The target is a bacterial DOMON-like domain-containing protein.

Target sequence: MTAFSLHPFPDQDSDGVTIRGAIAHTEQALVLSFLLQGNLGGLVLPTATEEKRCDNLWQATCLEMFWAEEGEKNYWELNLAPSGAWNVYAFTGYRTGMREEGRIGEPIITTHRTADSFSLTAELRIGILHLDNAPLRVGVSTVLKHRDSRLSYWALAHPEERPDFHAPKTFLLLV

Starting nanobody (VHH), numbered sequentially along the chain: QVQLQESGGGLVQAGGSLRLSCAASGNTDSLYLMGWYRQAPGKEREFVAAINYGGNAFYADSVKGRFTISRDNAKNTVYLQMNSLKPEDTAVYYCASIIFGYWGQGTQVTVSS

Folding the sequences together gives this model.
Amino acid sequence: MTAFSLHPFPDQDSDGVTIRGAIAHTEQALVLSFLLQGNLGGLVLPTATEEKRCDNLWQATCLEMFWAEEGEKNYWELNLAPSGAWNVYAFTGYRTGMREEGRIGEPIITTHRTADSFSLTAELRIGILHLDNAPLRVGVSTVLKHRDSRLSYWALAHPEERPDFHAPKTFLLLV
Amino acid sequence: QVQLQESGGGLVQAGGSLRLSCAASGNTDSLYLMGWYRQAPGKEREFVAAINYGGNAFYADSVKGRFTISRDNAKNTVYLQMNSLKPEDTAVYYCASIIFGYWGQGTQVTVSS
């Protein structure tokens, strides 16, 4: 697995939080692990007893993974809420042709929470997509919702003037 | 700080078995995602297996079905049971705290034909 750290958008305070994780690409799956550490009391991290497929998860705390074949314009986006809610979207090009990816089923999601940490591991079976052009380009990001309703934006890098998780330059992991 | 110490490496014939152990120290967050990597001479270090704190295990395709990762959270110890060993499994095996990038010193596994 490849380890990574996420960075807040320039001029945003970390607010005493760090976001780290790791990713692996197996024959049939992408495996993603997140670890949020620090002052979690200022964050909205809902815990629910039911996992389900939802739209608009990015309006609150949302863990995100993007993947594309090298040299291809099309890509996918996985959204994960701390509650276990999820969705996967397919794009035909940069922010275009967005649709729910119906071939992808429910990921296996496990979570663990302590007083000062939250972790989530997701196993997403992508073998049905028949991506023969390994390795994949992967972007990782997180939207954090704060209890004062502010959003902060976290990514591997922020090459643009505004937060842009879809920018091809942000797909910095090769897995 | 995280400290990782591997043991259980050695010489074994093809088709044989070994069990690696990794004694770890650190806070629970540092030990959330533990794993094994290996490096053969002249090759890049490669992922072998990982296990999260809840016991969910993940494997590289080359070892799936032959290797089993496990952990004892009370002892802060991670294990790798290696069965049906092949000469291509010959490498230095490293225990890792994966998210934080901590590594042990490694233990040599040599599989003879």

Nothing here has been measured: the structures are predictions, and every statement about binding is inferred from them.

The first variant makes two mutations in the starting nanobody, A50I in CDR2 and I98M in CDR3. A50 only grazes target M1, while I98 rests against it. This variant is predicted to bind worse, so the starting design remains the parent. I50 reaches target V31 and M98 stays on M1, but binder L33 loses M1 and binder D29 loses its hydrogen bond to target Q37. The new side chains may shift the fit enough to outweigh the contacts gained.

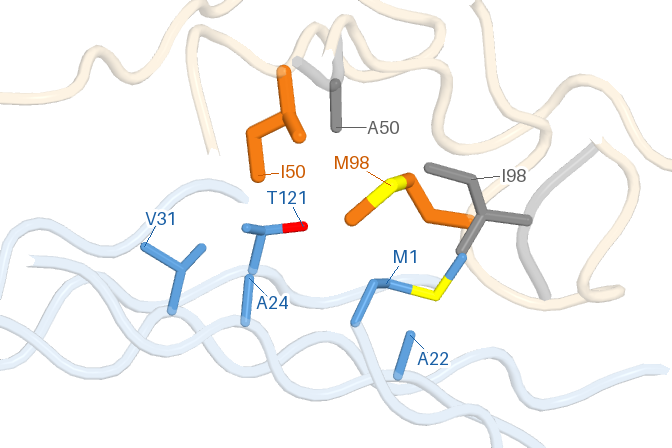
I98M and A50I near target M1, A22, A24, V31 and T121, with old side chains in gray, new ones in orange and target residues in blue. Here and below, any dashes link polar atoms that lie close in one sampled model; only those that persist from model to model count as bonds in the text.

Next, Y32F in CDR1 accompanies Y53M and F58G in CDR2. Y32 lies at the edge of target H112 and S119, Y53 leans on H112, and F58 covers target V31, T121 and E123. The result is expected to be a much weaker binder and is discarded. No reliable complex emerges. Removing the side chain at 58 probably uncovers a nonpolar patch, although the other mutations may contribute.

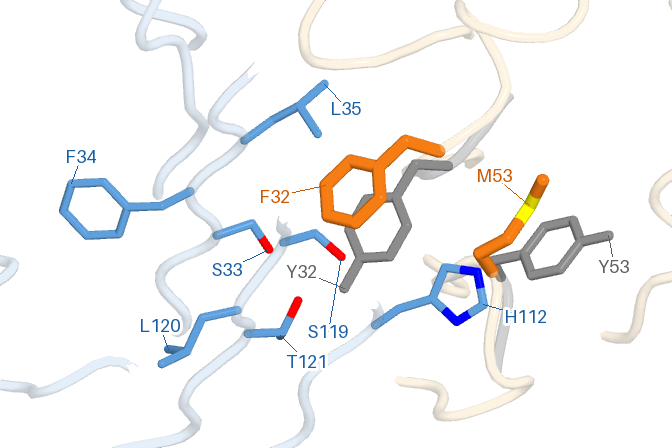
Y32F and Y53M near target L35, H112, S119 and T121.

Another variant combines D29N, N56D and F100W, one in each CDR. D29 hydrogen-bonds to target Q37 and lies near the like-charged D116, N56 skims target T110, and F100 contacts target R20 and L35. It is predicted to bind far worse, and the parent stands. The model cannot place it with confidence. An aspartate at 56 could be repelled by nearby target E123, but the three effects cannot be separated.

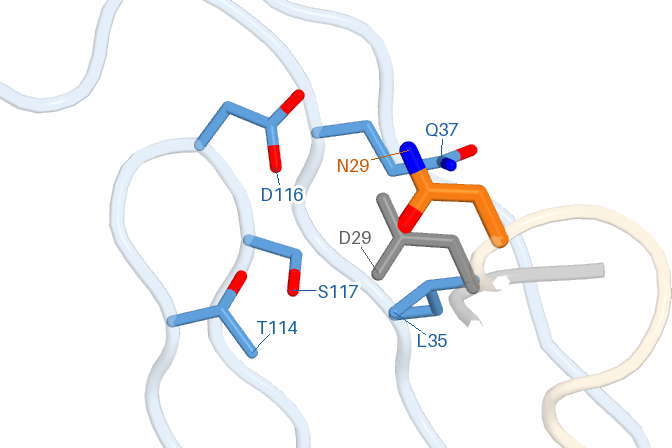
D29N beside target Q37, D116 and S117.

N56R alone replaces the CDR2 asparagine that makes only slight contact with target T110. This variant is expected to be a stronger binder and becomes the parent. R56 lies against target I108 and forms a salt bridge with E123. Arginine likely suits the site because its long aliphatic stem can cover a hydrophobic residue while its charged tip reaches the acid.

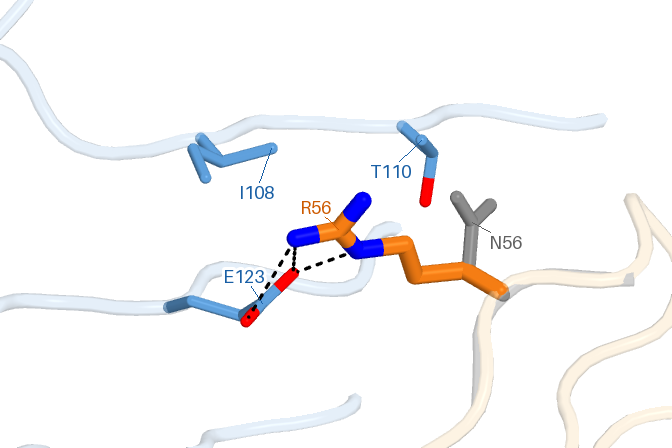
N56R with target I108, T110 and E123.

On this parent, Y32H and L33K in CDR1 are combined with N52H in CDR2. Y32 brushes target H112 and S119, L33 touches target M1, and N52 hydrogen-bonds to target T110. The combination is predicted to bind much worse and is dropped. Its position on the target is uncertain. A charged lysine against the nonpolar methionine is one plausible cost, and disruption of the N52 hydrogen bond is another.

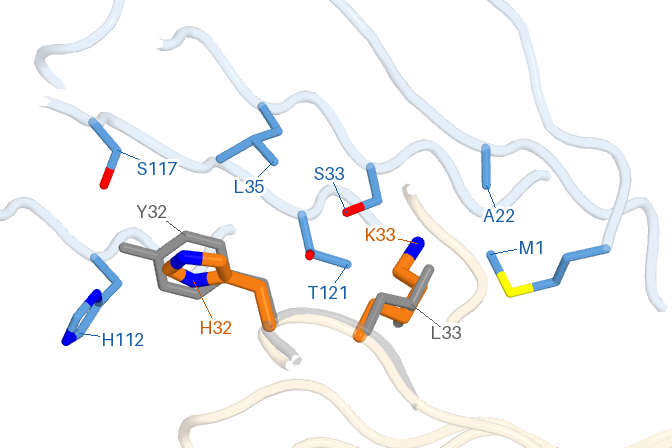
Y32H and L33K overlaid on the parent's pose, near target M1, S33, L35 and H112.

F58V in CDR2 is then paired with I99F in CDR3. F58 spans target V31, T121 and E123, and I99 sits over target R20, G21 and L35. The pair is predicted to bind better, and both mutations are carried forward. V58 keeps V31 and reaches M1, while F99 adds target A22, S33 and F34 to the isoleucine's contacts. A flat ring plausibly fits well across these strands, where glycine and alanine leave room, though neither mutation is tested alone.

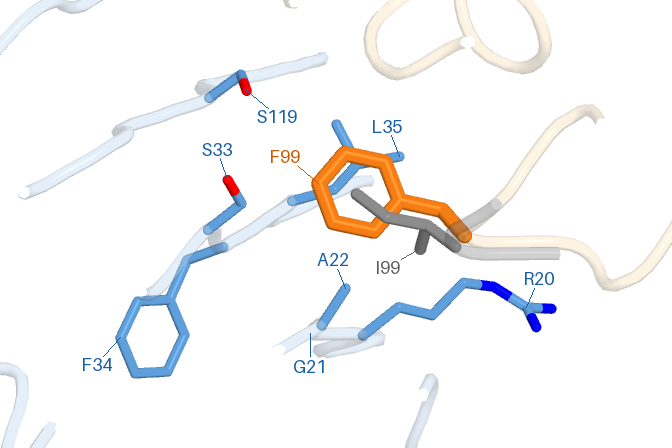
I99F over target R20, G21, A22, S33, F34 and L35.

V58D changes only the CDR2 valine that now contacts target M1 and V31. A far weaker binder is expected, so valine stays. No dependable binding mode is found. The likely reason is that aspartate must shed water to sit against hydrophobic side chains, and it also brings a negative charge close to target E123.

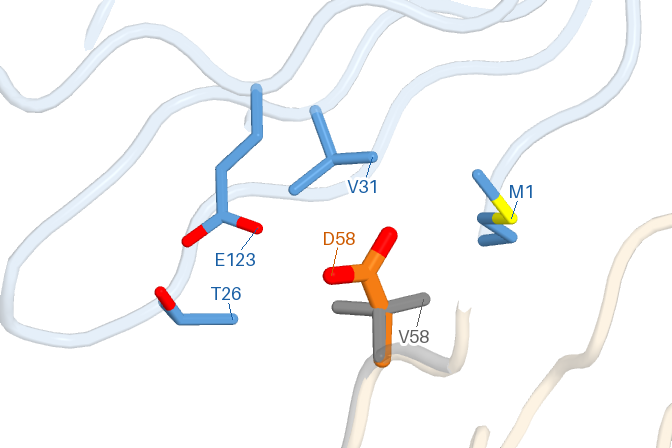
V58D overlaid on the parent's pose, with target M1, T26, V31 and E123.

Y53L and F100S remove aromatic rings from CDR2 and CDR3. Y53 rests on target H112, and F100 on target R20 and L35. This variant is predicted to bind worse and is not kept. L53 still touches H112, but S100 makes no lasting contact, and neighboring F99 loses target A22. Serine is probably too small and polar to cover the leucine and the arginine stem, although a cost from Y53L is not excluded.

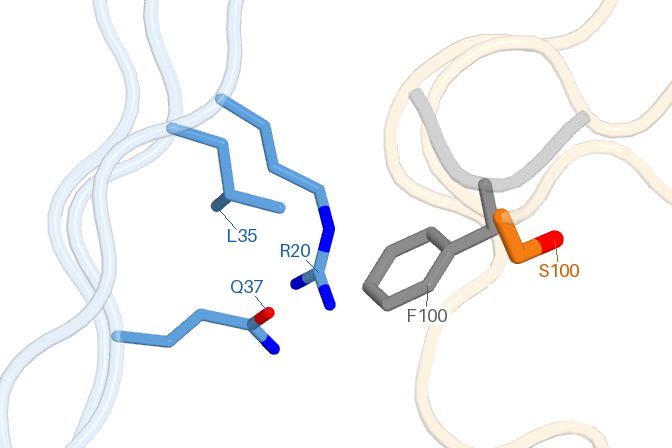
F100S near target R20, L35 and Q37.

I98V and F99S alter adjacent CDR3 residues. I98 touches target M1, while F99 covers target R20 to A22 and S33 to L35. The variant is expected to be a much weaker binder, leaving the parent in place. It fails to settle into a credible complex. Loss of the broad phenylalanine contact seems a likelier cause than the modest shortening at 98.

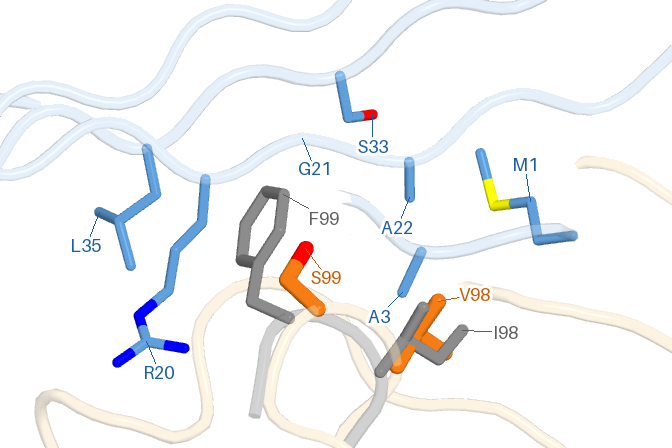
F99S and I98V overlaid on the parent's pose, near target M1, R20, G21, A22 and L35.

D29S in CDR1 is introduced with Y53W and V58F in CDR2. In the parent, D29 hydrogen-bonds to target Q37 and S117 near D116, Y53 contacts target H112, and V58 contacts target M1 and V31. The variant is predicted to bind about equally well and does not replace the parent. S29 keeps the bond to Q37 without the like charge, W53 stays on H112, and F58 regains T121 and E123. The bond to S117 is lost, as is one from binder N52 to target T121, so gains and losses may cancel. The result also hints that F99 mattered more than V58 in the earlier improvement.

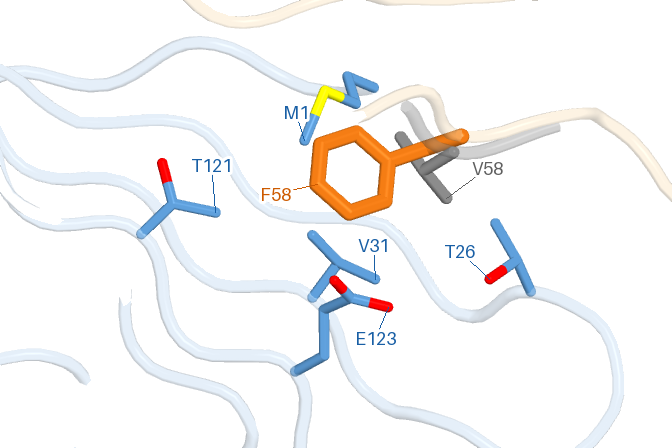
V58F among target M1, V31, T121 and E123.

L33F in CDR1 comes with Y53H and V58M in CDR2. L33 and V58 both touch target M1, V58 also meets V31, and Y53 lies on target H112. Together they are predicted to bind far worse, and none is retained. No trustworthy arrangement of the two proteins is obtained. Larger side chains might crowd the region around M1, but there are no contacts to confirm this.

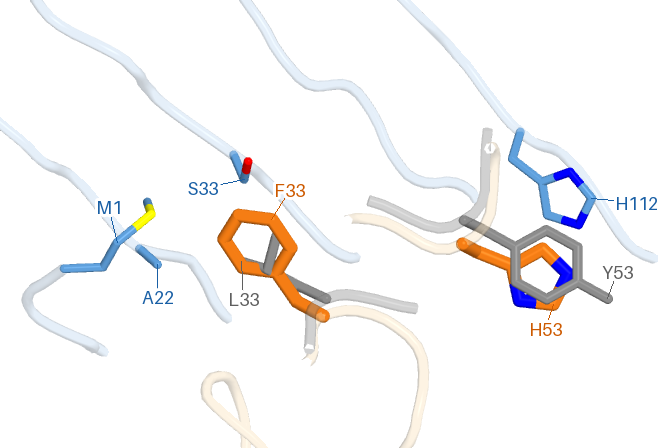
L33F and Y53H near target M1, A22, S33 and H112.

L33F is tried again, now with Y59D in CDR2 and F99L in CDR3. L33 contacts target M1, Y59 just reaches target T26, and F99 spans the strands carrying target G21 and L35. This variant is also expected to be a far weaker binder and is set aside. F33 extends to target A22 and S33, and D59 remains marginal, while L99 gives up R20, S33 and F34. Leucine apparently cannot match the ring's coverage, though L33F, shared with the previous variant, may be harmful too.

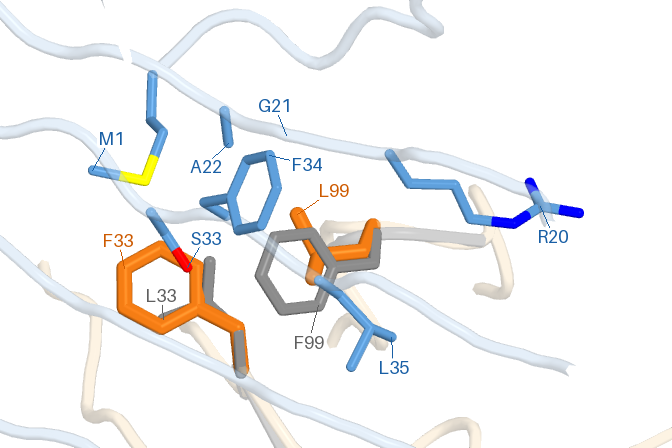
F99L and L33F with target M1, R20, A22, S33, F34 and L35.

R56P replaces the CDR2 arginine that contacts target I108 and pairs with E123. It is predicted to bind worse, and arginine is retained. P56 makes only glancing contact with I108 and T110, and the salt bridge is gone. Nearby hydrogen bonds rearrange, with binder N52 exchanging target T110 for S119 and the backbone of binder G55 taking up T110. Proline probably lacks the reach this position needs and may also reshape the loop.

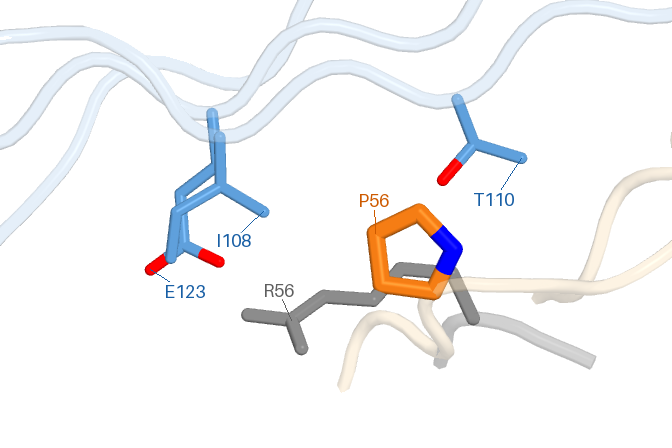
R56P beside target I108, T110 and E123.

Y53W, G54N and R56F all fall in CDR2. Y53 touches target H112, G54 has no consistent partner, and R56 engages target I108 and E123. The variant is expected to be a stronger binder, and all three mutations enter the parent. W53 remains on H112, N54 contacts target T110 and hydrogen-bonds to the backbone of T111, and F56 lies across T121 and E123. The salt bridge is therefore dispensable in this setting. The new backbone bond and the ring contact may together more than replace it, but no single mutation can be credited.

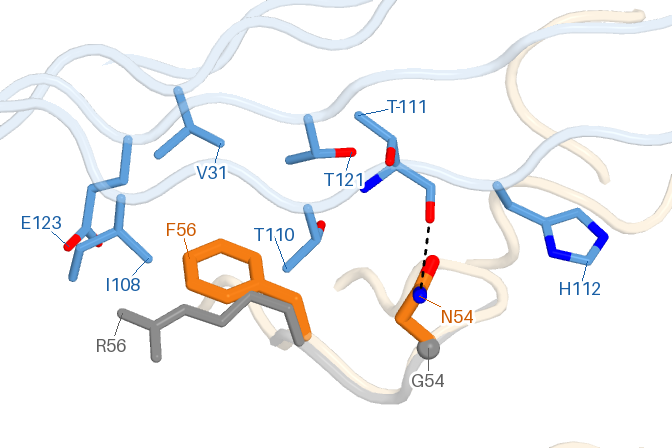
R56F and G54N with target I108, T110, T111, T121 and E123.

D29L in CDR1 is paired with A50W in CDR2. In this parent, D29 merely sits near the like-charged target D116, and A50 scarcely meets target M1. The pair is predicted to bind worse and is not adopted. L29 gains target L35 and Q37, and W50 reaches target A24, V31, S33 and T121. However, binder Y32 loses contact with target S117, L33 loses M1, and framework Y37 loses its hydrogen bond to the M1 backbone. As with A50I, added bulk may displace established contacts.

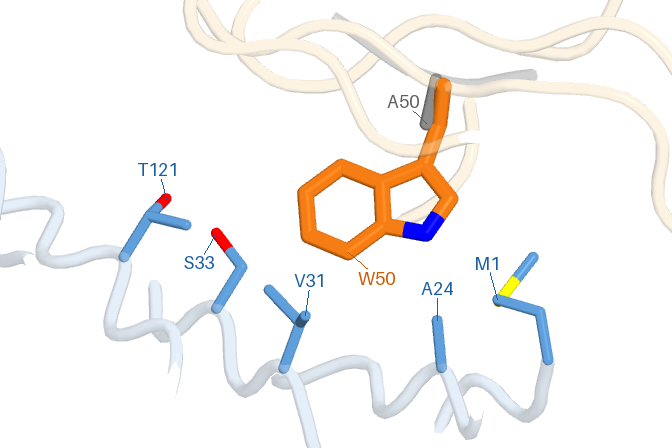
A50W among target M1, A24, V31, S33 and T121.

N54Q, F56N and V58W rework CDR2 again. N54 engages target T110 and the T111 backbone, F56 covers target T121 and E123, and V58 touches target V31. A weaker binder is expected, so the parent is unchanged. Q54 keeps the backbone bond but loses T110, and N56 makes little contact. W58 adds T121 and a hydrogen bond to E123, while binder N52 loses its bond to T121. The tryptophan seemingly cannot offset these losses, which include returning position 56 to a short side chain.

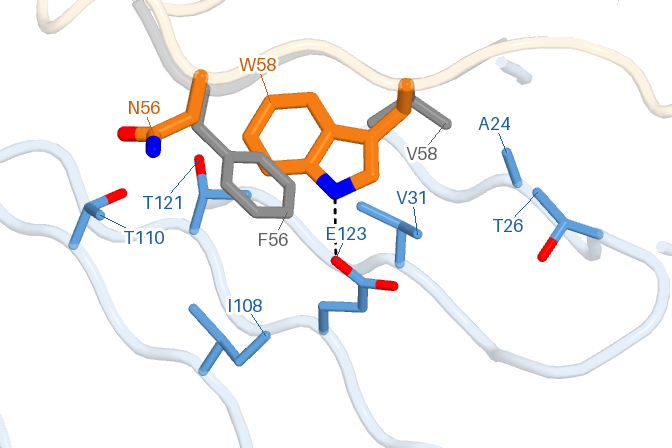
V58W and F56N near target V31, T110, T121 and E123.

Y32W in CDR1 is combined with A50R and F56I in CDR2. Y32 now contacts target L35 and H112 and hydrogen-bonds to S117, A50 lies just within reach of target M1, and F56 rests on target T121 and E123. This variant is predicted to bind far worse and is rejected. Its docking is too uncertain to interpret. Losing the tyrosine hydroxyl, forcing a large cation into the space at 50 and removing the ring at 56 could each contribute.

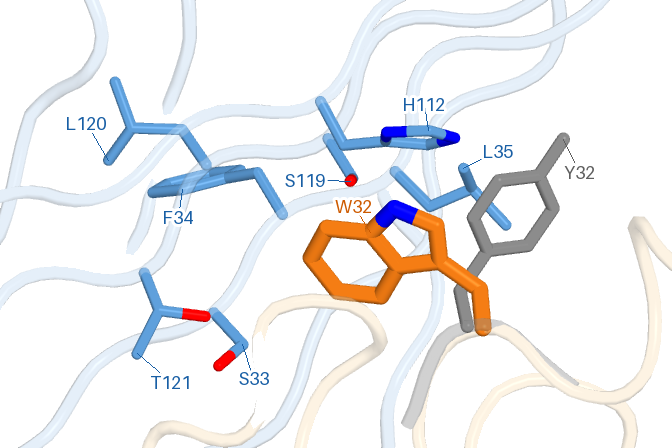
Y32W overlaid on the parent's pose, near target S33, L35, H112 and S119.

The best design overall carries Y53W, G54N, N56F, F58V and I99F. It is predicted to bind far better than the starting nanobody, with a confidently modelled interface.

Final sequence: QVQLQESGGGLVQAGGSLRLSCAASGNTDSLYLMGWYRQAPGKEREFVAAINWNGFAVYADSVKGRFTISRDNAKNTVYLQMNSLKPEDTAVYYCASIFFGYWGQGTQVTVSS

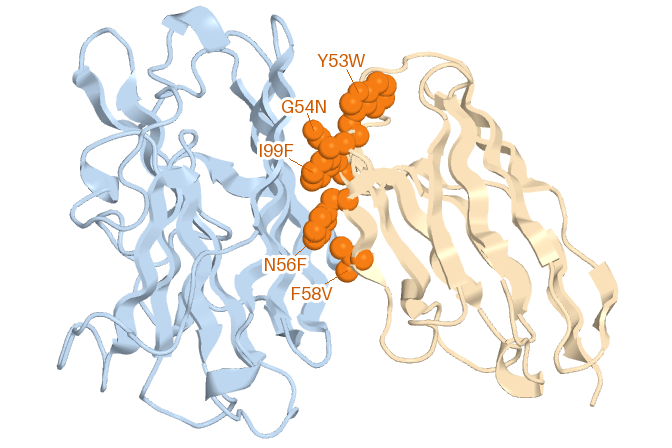
The whole final complex, with the target in pale blue, the binder in pale orange and side chains that differ from the start as orange spheres.

Against this target, the predictions favor aromatic coverage of the exposed strands. In CDR3, phenylalanine at binder position 99 spans target R20 to A22 and S33 to L35, and F100 adds to the cover on R20 and L35. In CDR2, they favor tyrosine or tryptophan at 53 against target H112, and a far-reaching arginine or phenylalanine at 56 near target E123. Position 58 suits a hydrophobic residue such as valine or phenylalanine on target V31. Binder N52, N54 and Y32 supply hydrogen bonds to target T110 and T121, the T111 backbone and S117, respectively, while binder L33, Y37 and F47 hold target M1.

The clearest things to avoid are aspartate at 58 and proline at 56, each predicted to bind worse on its own. Variants with combined mutations also argue, less firmly, against enlarging A50, replacing L33 or Y32, and shrinking F99 or F100. Extra contacts are not favored when they come at the expense of those already holding the interface together.